The Apple domain-containing protein from Dreissena polymorpha poses a problem of mixed chemistry. The site considered here sets oily side chains among polar groups and stretches of backbone, spread over helices, strands and loops. A nanobody has to cover the oily parts while replacing the hydrogen bonds that the polar parts would otherwise make with water.

The target sequence is: MVSMFIRSGVLALLCMAHAATQEQFVFKHVIALSGFRCDASAKSVGVVRSKLMCAGACKRDVGCKAFFHDVTSGECFTYGTVPTSIAGCSVRHGAFFKKPG

The starting nanobody is: QVQLQESGGGLVQPGGSLRLSCAASGRISNILFIGWFRQAPGKGREFVASIKWSDGSIDYTDSVKGRFTISRDNAKNTMYLQMNNLKPEDTATYYCARYSYVYRGGEPEAVFHWGQGTQVTVSS

Folding the sequences together gives this model.
Amino acid sequence: MVSMFIRSGVLALLCMAHAATQEQFVFKHVIALSGFRCDASAKSVGVVRSKLMCAGACKRDVGCKAFFHDVTSGECFTYGTVPTSIAGCSVRHGAFFKKPG
Amino acid sequence: QVQLQESGGGLVQPGGSLRLSCAASGRISNILFIGWFRQAPGKGREFVASIKWSDGSIDYTDSVKGRFTISRDNAKNTMYLQMNNLKPEDTATYYCARYSYVYRGGEPEAVFHWGQGTQVTVSS
Repeated sequence: MVSMFIRSGVLALLCMAHAATQEQFVFKHVIALSGFRCDASAKSVGVVRSKLMCAGACKRDVGCKAFFHDVTSGECFTYGTVPTSIAGCSVRHGAFFKKPG
Repeated sequence: QVQLQESGGGLVQPGGSLRLSCAASGRISNILFIGWFRQAPGKGREFVASIKWSDGSIDYTDSVKGRFTISRDNAKNTMYLQMNNLKPEDTATYYCARYSYVYRGGEPEAVFHWGQGTQVTVSS
């Protein structure tokens, strides 16, 4: 049962790697919102190195539905509700992602 | 490439009206919306009004609802902003914009195209 022992250790590593990869692919890019930082229901997480880290912050917050990562400043914002309008939003250069559904 | 030209700004008293125009030329592709933004001195550009390209739905920032009306004339490739009951806080440079996307390395990236701006000043 050598493959079973290898599978046990490798499956644990693959599950952790798959979970990290799935965190990135759980979110859908909302291009219509990617040029905007919307202030309504936004929670500032501070500066993070990548959109993947911003996604992680949203994943760890149970109430989070979406995030925006400013590609210029590195600022990360998480959202309890997905904005349905750009009213009250600031123009920024970034990327907006939401959870499916 | 897209070229946008605003006109119709000016100086008006509180309670007055202005109509802004935005004439567009050049290629039209991958547009998400067209709209108006404004910028007061020392502030960033803020959203005023938009028309969603796909279905024509219209949105306004709360402070202009009931006073401003966005419209378009497709035959003239021109967008308008009718501004009624103007207030001093409406004072700003008004920009028309097209918000679109391009693909870079297979990924969509949002792109703004801006006009040159037209000044609206509301003062007694």

Residues are numbered sequentially along each chain, without an antibody numbering scheme. All structures and binding effects here are computed predictions, and none is an experimental result. Each variant is built from the best design so far and compared with it.

## Positions 99 and 110

What happens when the binder's CDR3 loop takes Y to R at position 99 and A to D at position 110? Predicted affinity is much lower. In the starting design, the binder's Y99 lies against the target's A32, G35 and F36 and hydrogen bonds to the backbone of I31 and G35, while the binder's A110 only grazes this patch. The variant has no reliable modelled pose. Charges may suit this uncharged surface poorly, but neither mutation can be blamed alone.

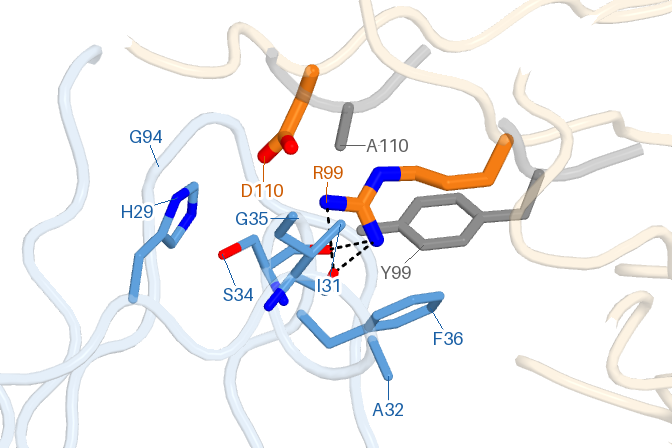
Y to R at position 99 and A to D at position 110 near the target's I31, G35 and F36, with old side chains gray, new ones orange and target residues blue. Only one of the repeated predictions is pictured each time, with dashes for its possible hydrogen bonds; a bond that most other predictions lack is treated as absent in the text.

## Position 99

How does Y to T at position 99 fare alone? It gives a much lower predicted affinity, and the model cannot place the binder with confidence. T keeps a hydroxyl but is probably too short to reach the target's backbone, and it has no ring to cover the target's F36.

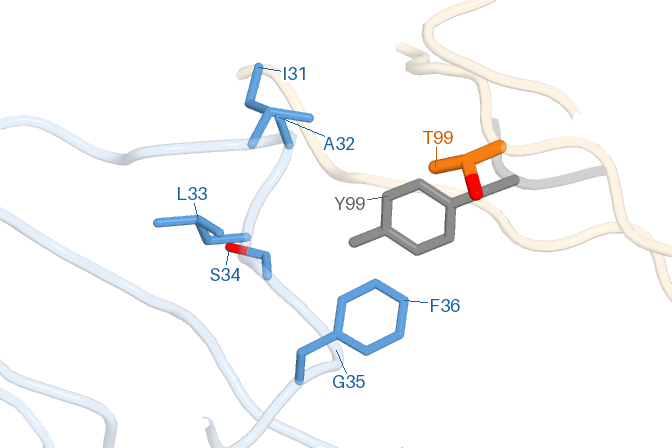
Y to T at position 99, with the target's I31, A32, G35 and F36.

## Positions 28 and 58

What about I to T at position 28, in CDR1, together with I to L at position 58, in CDR2? Predicted affinity is higher, and both mutations are carried forward. Neither position holds a steady contact with the target before or after, although the binder's Y103 now rests on the target's I31. The effect may be indirect, through loop shape; the contacts do not explain it or show which mutation matters.

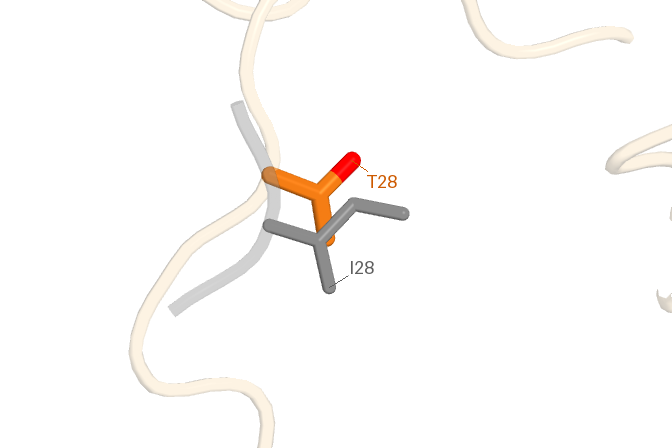
I to T at position 28, with the old binder laid onto the new pose and no target residue near enough to draw.

## Position 101

Is Y to I at position 101, in CDR3, a useful exchange? Predicted affinity comes out lower. In the best design so far, the binder's Y101 covers the target's I31, A32 and S34 and hydrogen bonds to the A32 backbone. I101 touches only I31 and has no polar group to offer.

The binder also shifts. Its L32 and F33 gain contacts, but its framework residues R45, F47 and T61 lose their hydrogen bonds to the backbone of the target's V91, C89 and G88, respectively. One loop residue thus appears to influence how the whole framework sits.

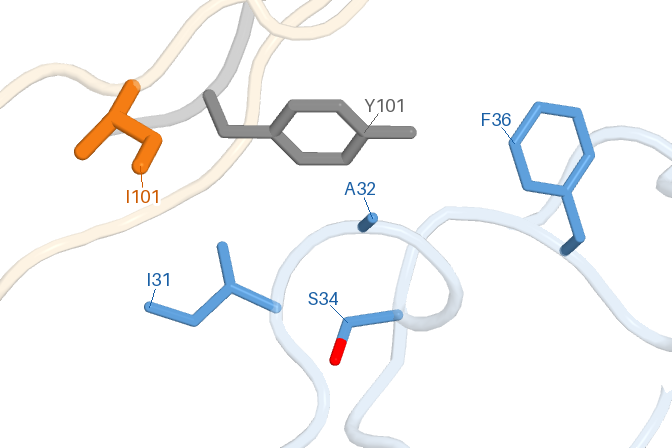
Y to I at position 101, with the target's I31, A32 and S34.

## Positions 101 and 112

What follows from Y to H at position 101 and F to V at position 112, both in CDR3? Predicted affinity is far lower, with no dependable pose. H offers a smaller ring to the target's I31, A32 and S34, while V removes the ring that lay against the target's F36 and V91. Either loss could account for the result.

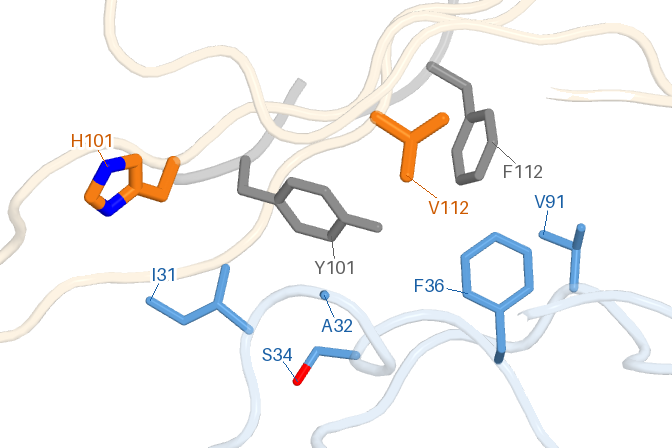
Y to H at position 101 and F to V at position 112, with the target's I31, A32, S34, F36 and V91.

## An acid at position 101

How does the design respond to Y to D at position 101? Its predicted affinity is much lower, and no convincing pose emerges. D is short and charged, so it probably covers the target's I31 and A32 poorly. It also normally cannot donate a hydrogen bond as the hydroxyl of Y can.

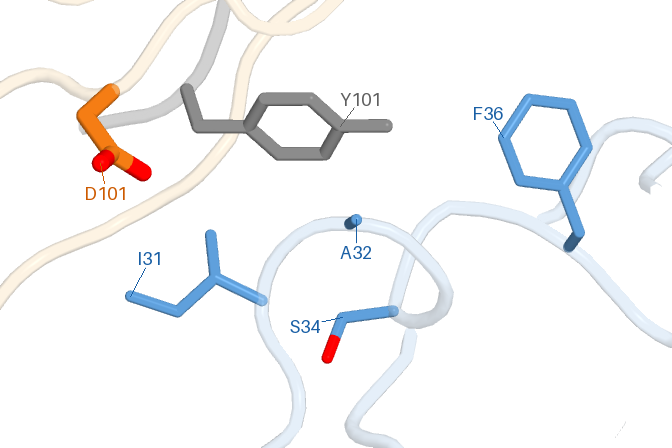
Y to D at position 101, with the target's I31, A32 and S34.

## A base at position 101

And Y to R at position 101? The variant has a lower predicted affinity. The binder's R101 reaches the target's I31 but loses A32 and S34, including the backbone hydrogen bond. The binder shifts, gaining contacts through its F33 and Y99 while giving up the framework bonds to the target's G88, C89 and V91. Length and hydrogen bond donors seem insufficient without a broad ring.

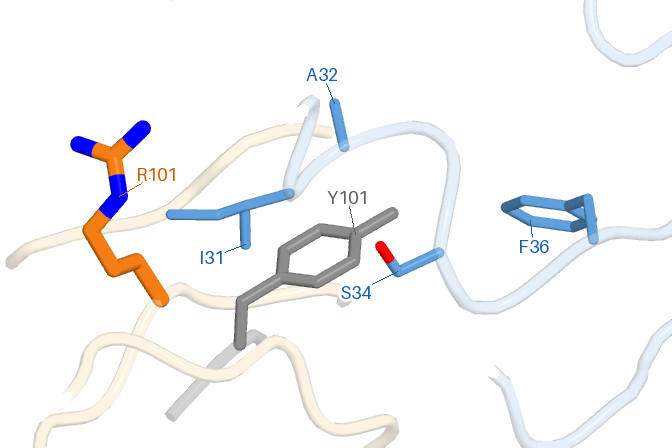
Y to R at position 101, with the target's I31, A32 and S34.

## Another ring at position 99

What does Y to W at position 99 do? Predicted affinity is higher, so W99 joins the best design so far. In the pose modelled since the mutations at positions 28 and 58, the binder's Y99 only brushes the target's F36 and I86, and W99 does the same. Elsewhere, the binder's E107 gains contact with the target's A95. The larger ring may fill space or support CDR3, but its direct contacts do not explain the gain.

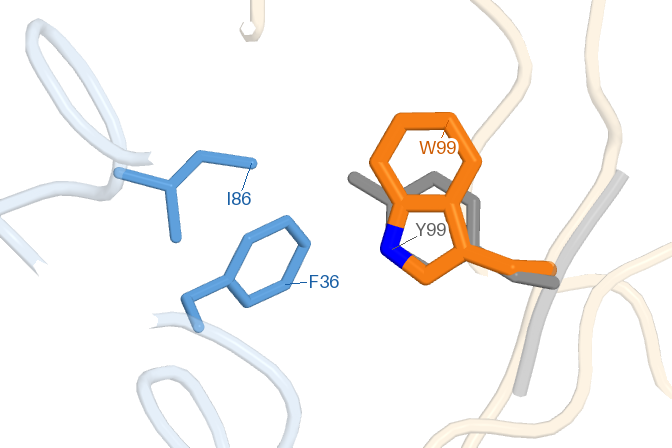
Y to W at position 99, with the target's F36 and I86.

## Positions 59 and 103

What comes of D to A at position 59, in CDR2, with Y to N at position 103, in CDR3? The pair leaves predicted affinity much lower. The binder's D59 hydrogen bonds to the target's S85, which A cannot do, and the binder's Y103 leans on the target's I31, which N no longer steadily reaches. A polar contact and an oily one disappear together, so their costs cannot be separated here.

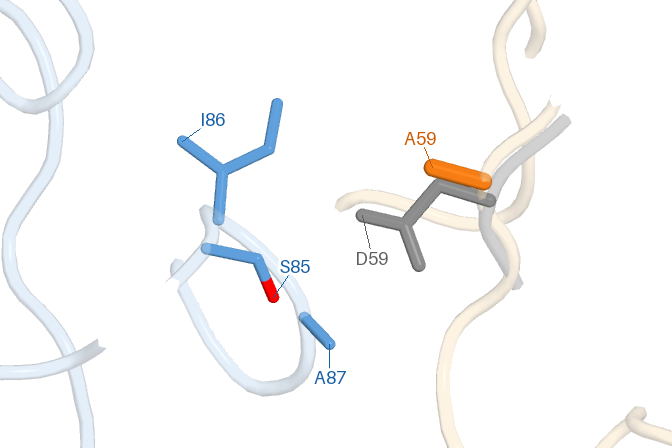
D to A at position 59, with the target's S85, I86 and A87.

## Position 101 alongside W99

With W99 in place, how does Y to R at position 101 fare? Predicted affinity is far lower, and this time the model finds no trustworthy pose. The binder's W99 apparently cannot make up for removing the ring that covers the target's I31, A32 and S34.

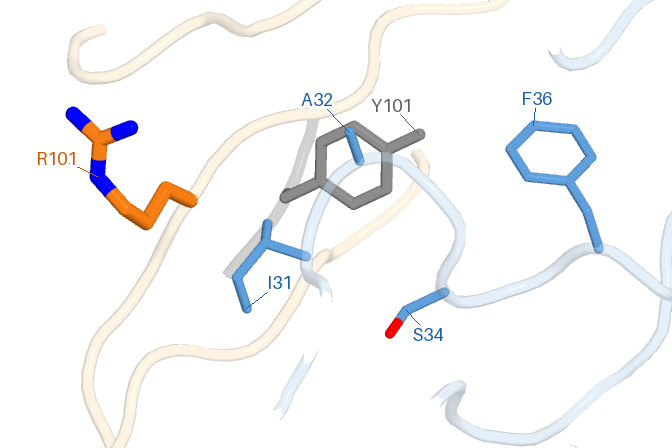
Y to R at position 101 in the W99 design, with the target's I31, A32 and S34.

## An aliphatic side chain at position 101

Does Y to L at position 101 suit the site? Predicted affinity is much lower, and the binder's placement becomes uncertain. L is oily, but it lacks both a flat face and a group that can bond to the target's A32 backbone. Together with the I variant, this suggests that hydrophobicity alone is too little.

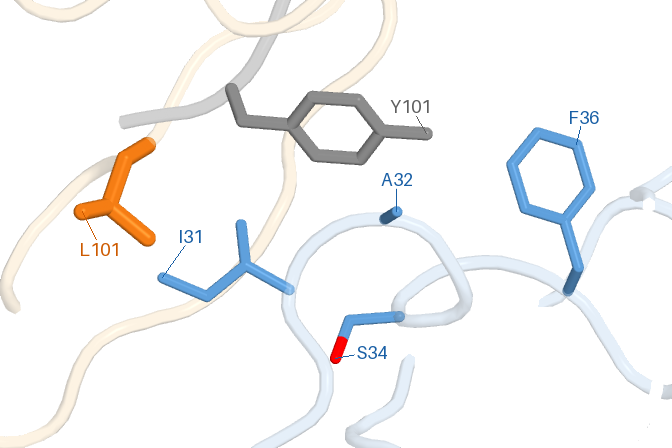
Y to L at position 101, with the target's I31, A32 and S34.

## Another ring at position 101

What is the effect of Y to W at position 101? Predicted affinity is higher, and the mutation is kept. The binder's W101 still covers the target's I31, A32 and S34, but its hydrogen bonding moves from the backbone of A32 to that of I31 and S34. Like Y, W combines a large aromatic face with a hydrogen bond donor, which plausibly suits an oily patch edged by exposed backbone.

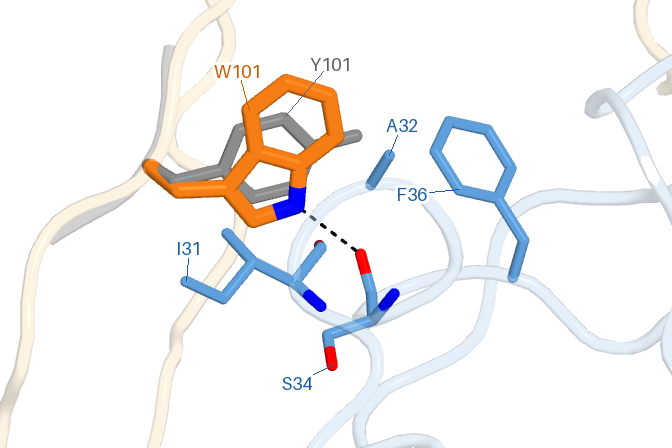
Y to W at position 101, with the target's I31, A32 and S34.

## Position 103

How much does Y to A at position 103 matter? Predicted affinity is about the same, and the design keeps Y103. The binder's A103 loses touch with the target's I31, and its E107 loses contact with the target's A95, so both contacts seem dispensable. This casts suspicion on position 59 in the earlier pair, although that variant had N at position 103 and a different background.

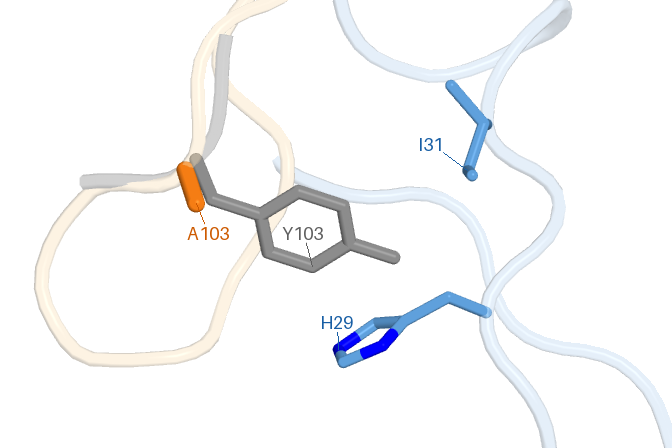
Y to A at position 103, with the target's H29 and I31.

## Another ring at position 103

What about Y to F at position 103? Predicted affinity is essentially unchanged, so Y103 stays. The binder's F103 keeps the contact with the target's I31, while its E107 again parts from the target's A95. Neither the hydroxyl nor the ring appears essential at this position.

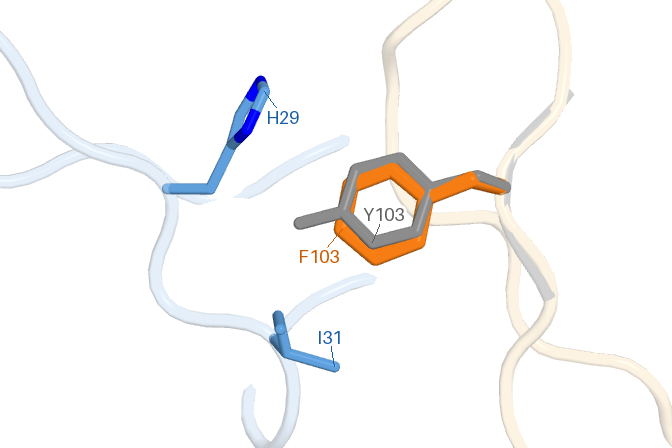
Y to F at position 103, with the target's H29 and I31.

## Position 112

What does F to V at position 112 do by itself? The result is a much lower predicted affinity, without a reliable pose. The binder's F112 spans the target's F36 and V91, and V is probably too small to cover them. This mutation could therefore have been enough to spoil the earlier variant with H101, leaving the effect of H itself unknown.

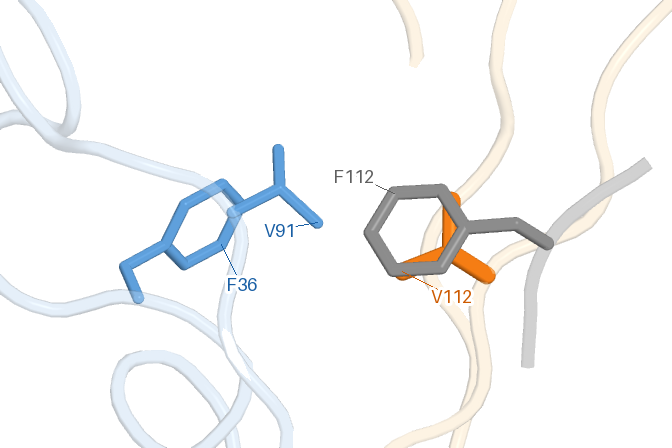
F to V at position 112, with the target's F36 and V91.

## Position 106

How does CDR3 respond to G to Y at position 106? Predicted affinity is far lower, and the model settles on no clear pose. The binder's G106 only skims the target's H29, so lost contact is an unlikely cause. G allows backbone angles that other residues resist, and Y may distort the loop or simply lack room.

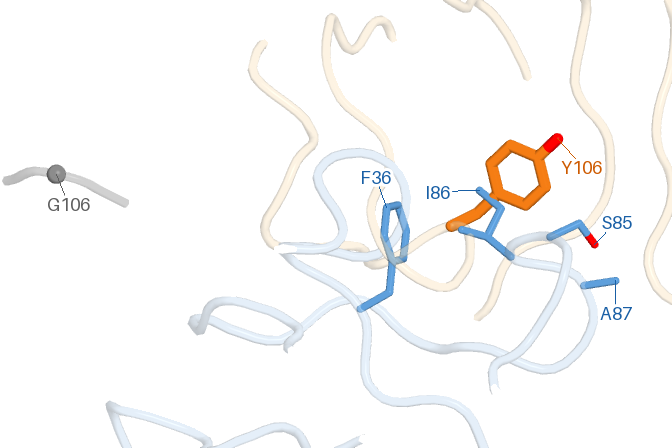
G to Y at position 106, with the variant laid onto the earlier design's pose and the target's F36, S85, I86 and A87 drawn.

## Position 110

What follows from A to V at position 110? Predicted affinity is much lower. The binder's A110 sits lightly by the target's S34 and G35, whereas V110 presses on I31 and S34. The binder shifts, and its L32, F33 and W99 gain contacts, but the framework hydrogen bonds to the target's G88, C89 and V91 are lost. The added bulk seems to push the binder out of register, at a cost the new contacts do not repay.

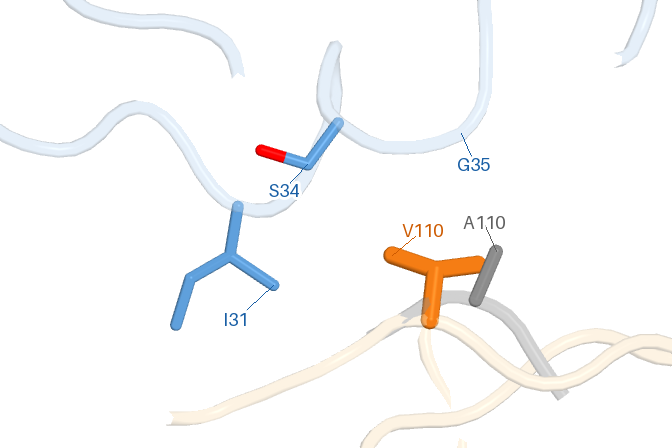
A to V at position 110, with the target's I31, S34 and G35.

## Positions 99 and 107

What happens with W to Y at position 99 and E to T at position 107, both in CDR3? Predicted affinity is lower, and neither mutation is kept. Either ring at the binder's position 99 lies against the target's I86. The binder's E107 rests on the target's K51 and A95 and forms a salt bridge with K51, whereas T107 makes only a hydrogen bond to K51. Losing the charge pair may hurt, but Y99 was already less favored than W99, so the cause remains unresolved.

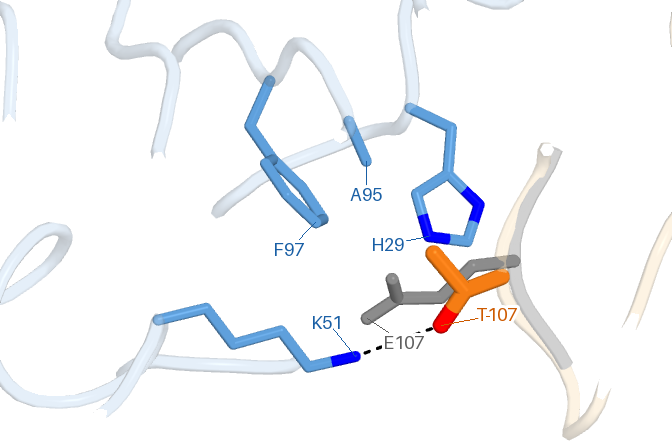
E to T at position 107, with the target's K51 and A95.

## The design and its target

The best design overall carries I to T at position 28, I to L at position 58, and Y to W at positions 99 and 101. Its predicted affinity is much higher than that of the start, and its interface is modelled with confidence.

Its sequence is: QVQLQESGGGLVQPGGSLRLSCAASGRTSNILFIGWFRQAPGKGREFVASIKWSDGSLDYTDSVKGRFTISRDNAKNTMYLQMNNLKPEDTATYYCARWSWVYRGGEPEAVFHWGQGTQVTVSS

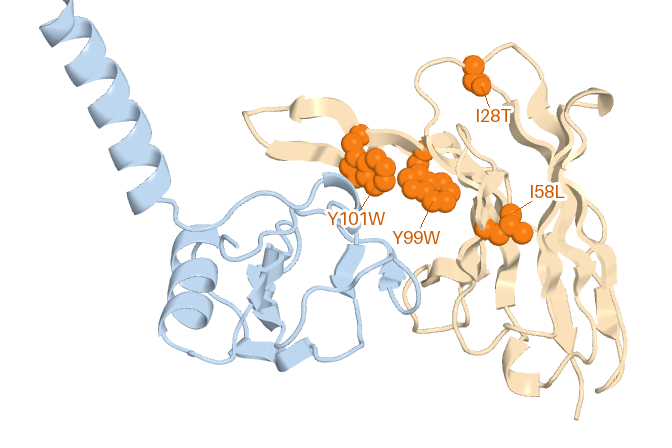
The whole final complex, with the target pale blue, the binder pale orange and the side chains that differ from the start as orange spheres.

The predictions favor large aromatic side chains at key points of the binder's CDR3. Position 101 does best with W, a broad ring and hydrogen bond donor for the target's I31, A32 and S34. Position 99 prefers W near the target's I86, and position 112 favors F over V against the target's F36 and V91, which the binder's F37 and W114 help to cover.

The favored pose also pairs the backbone of the binder's R45 and F47 with the target's V91 and C89, and bonds the binder's T61 to the target's G88. The binder's acidic D59 and E107 meet the target's S85 and K51 and look worth keeping, though neither was changed alone. The binder's position 103 tolerates A or F. The predictions argue against aliphatic or charged replacements at position 101, smaller side chains at positions 99 and 112, and added bulk at the binder's G106 and A110. Extra contacts that come at the expense of the framework's hydrogen bonds to the target's backbone are a poor trade in these models.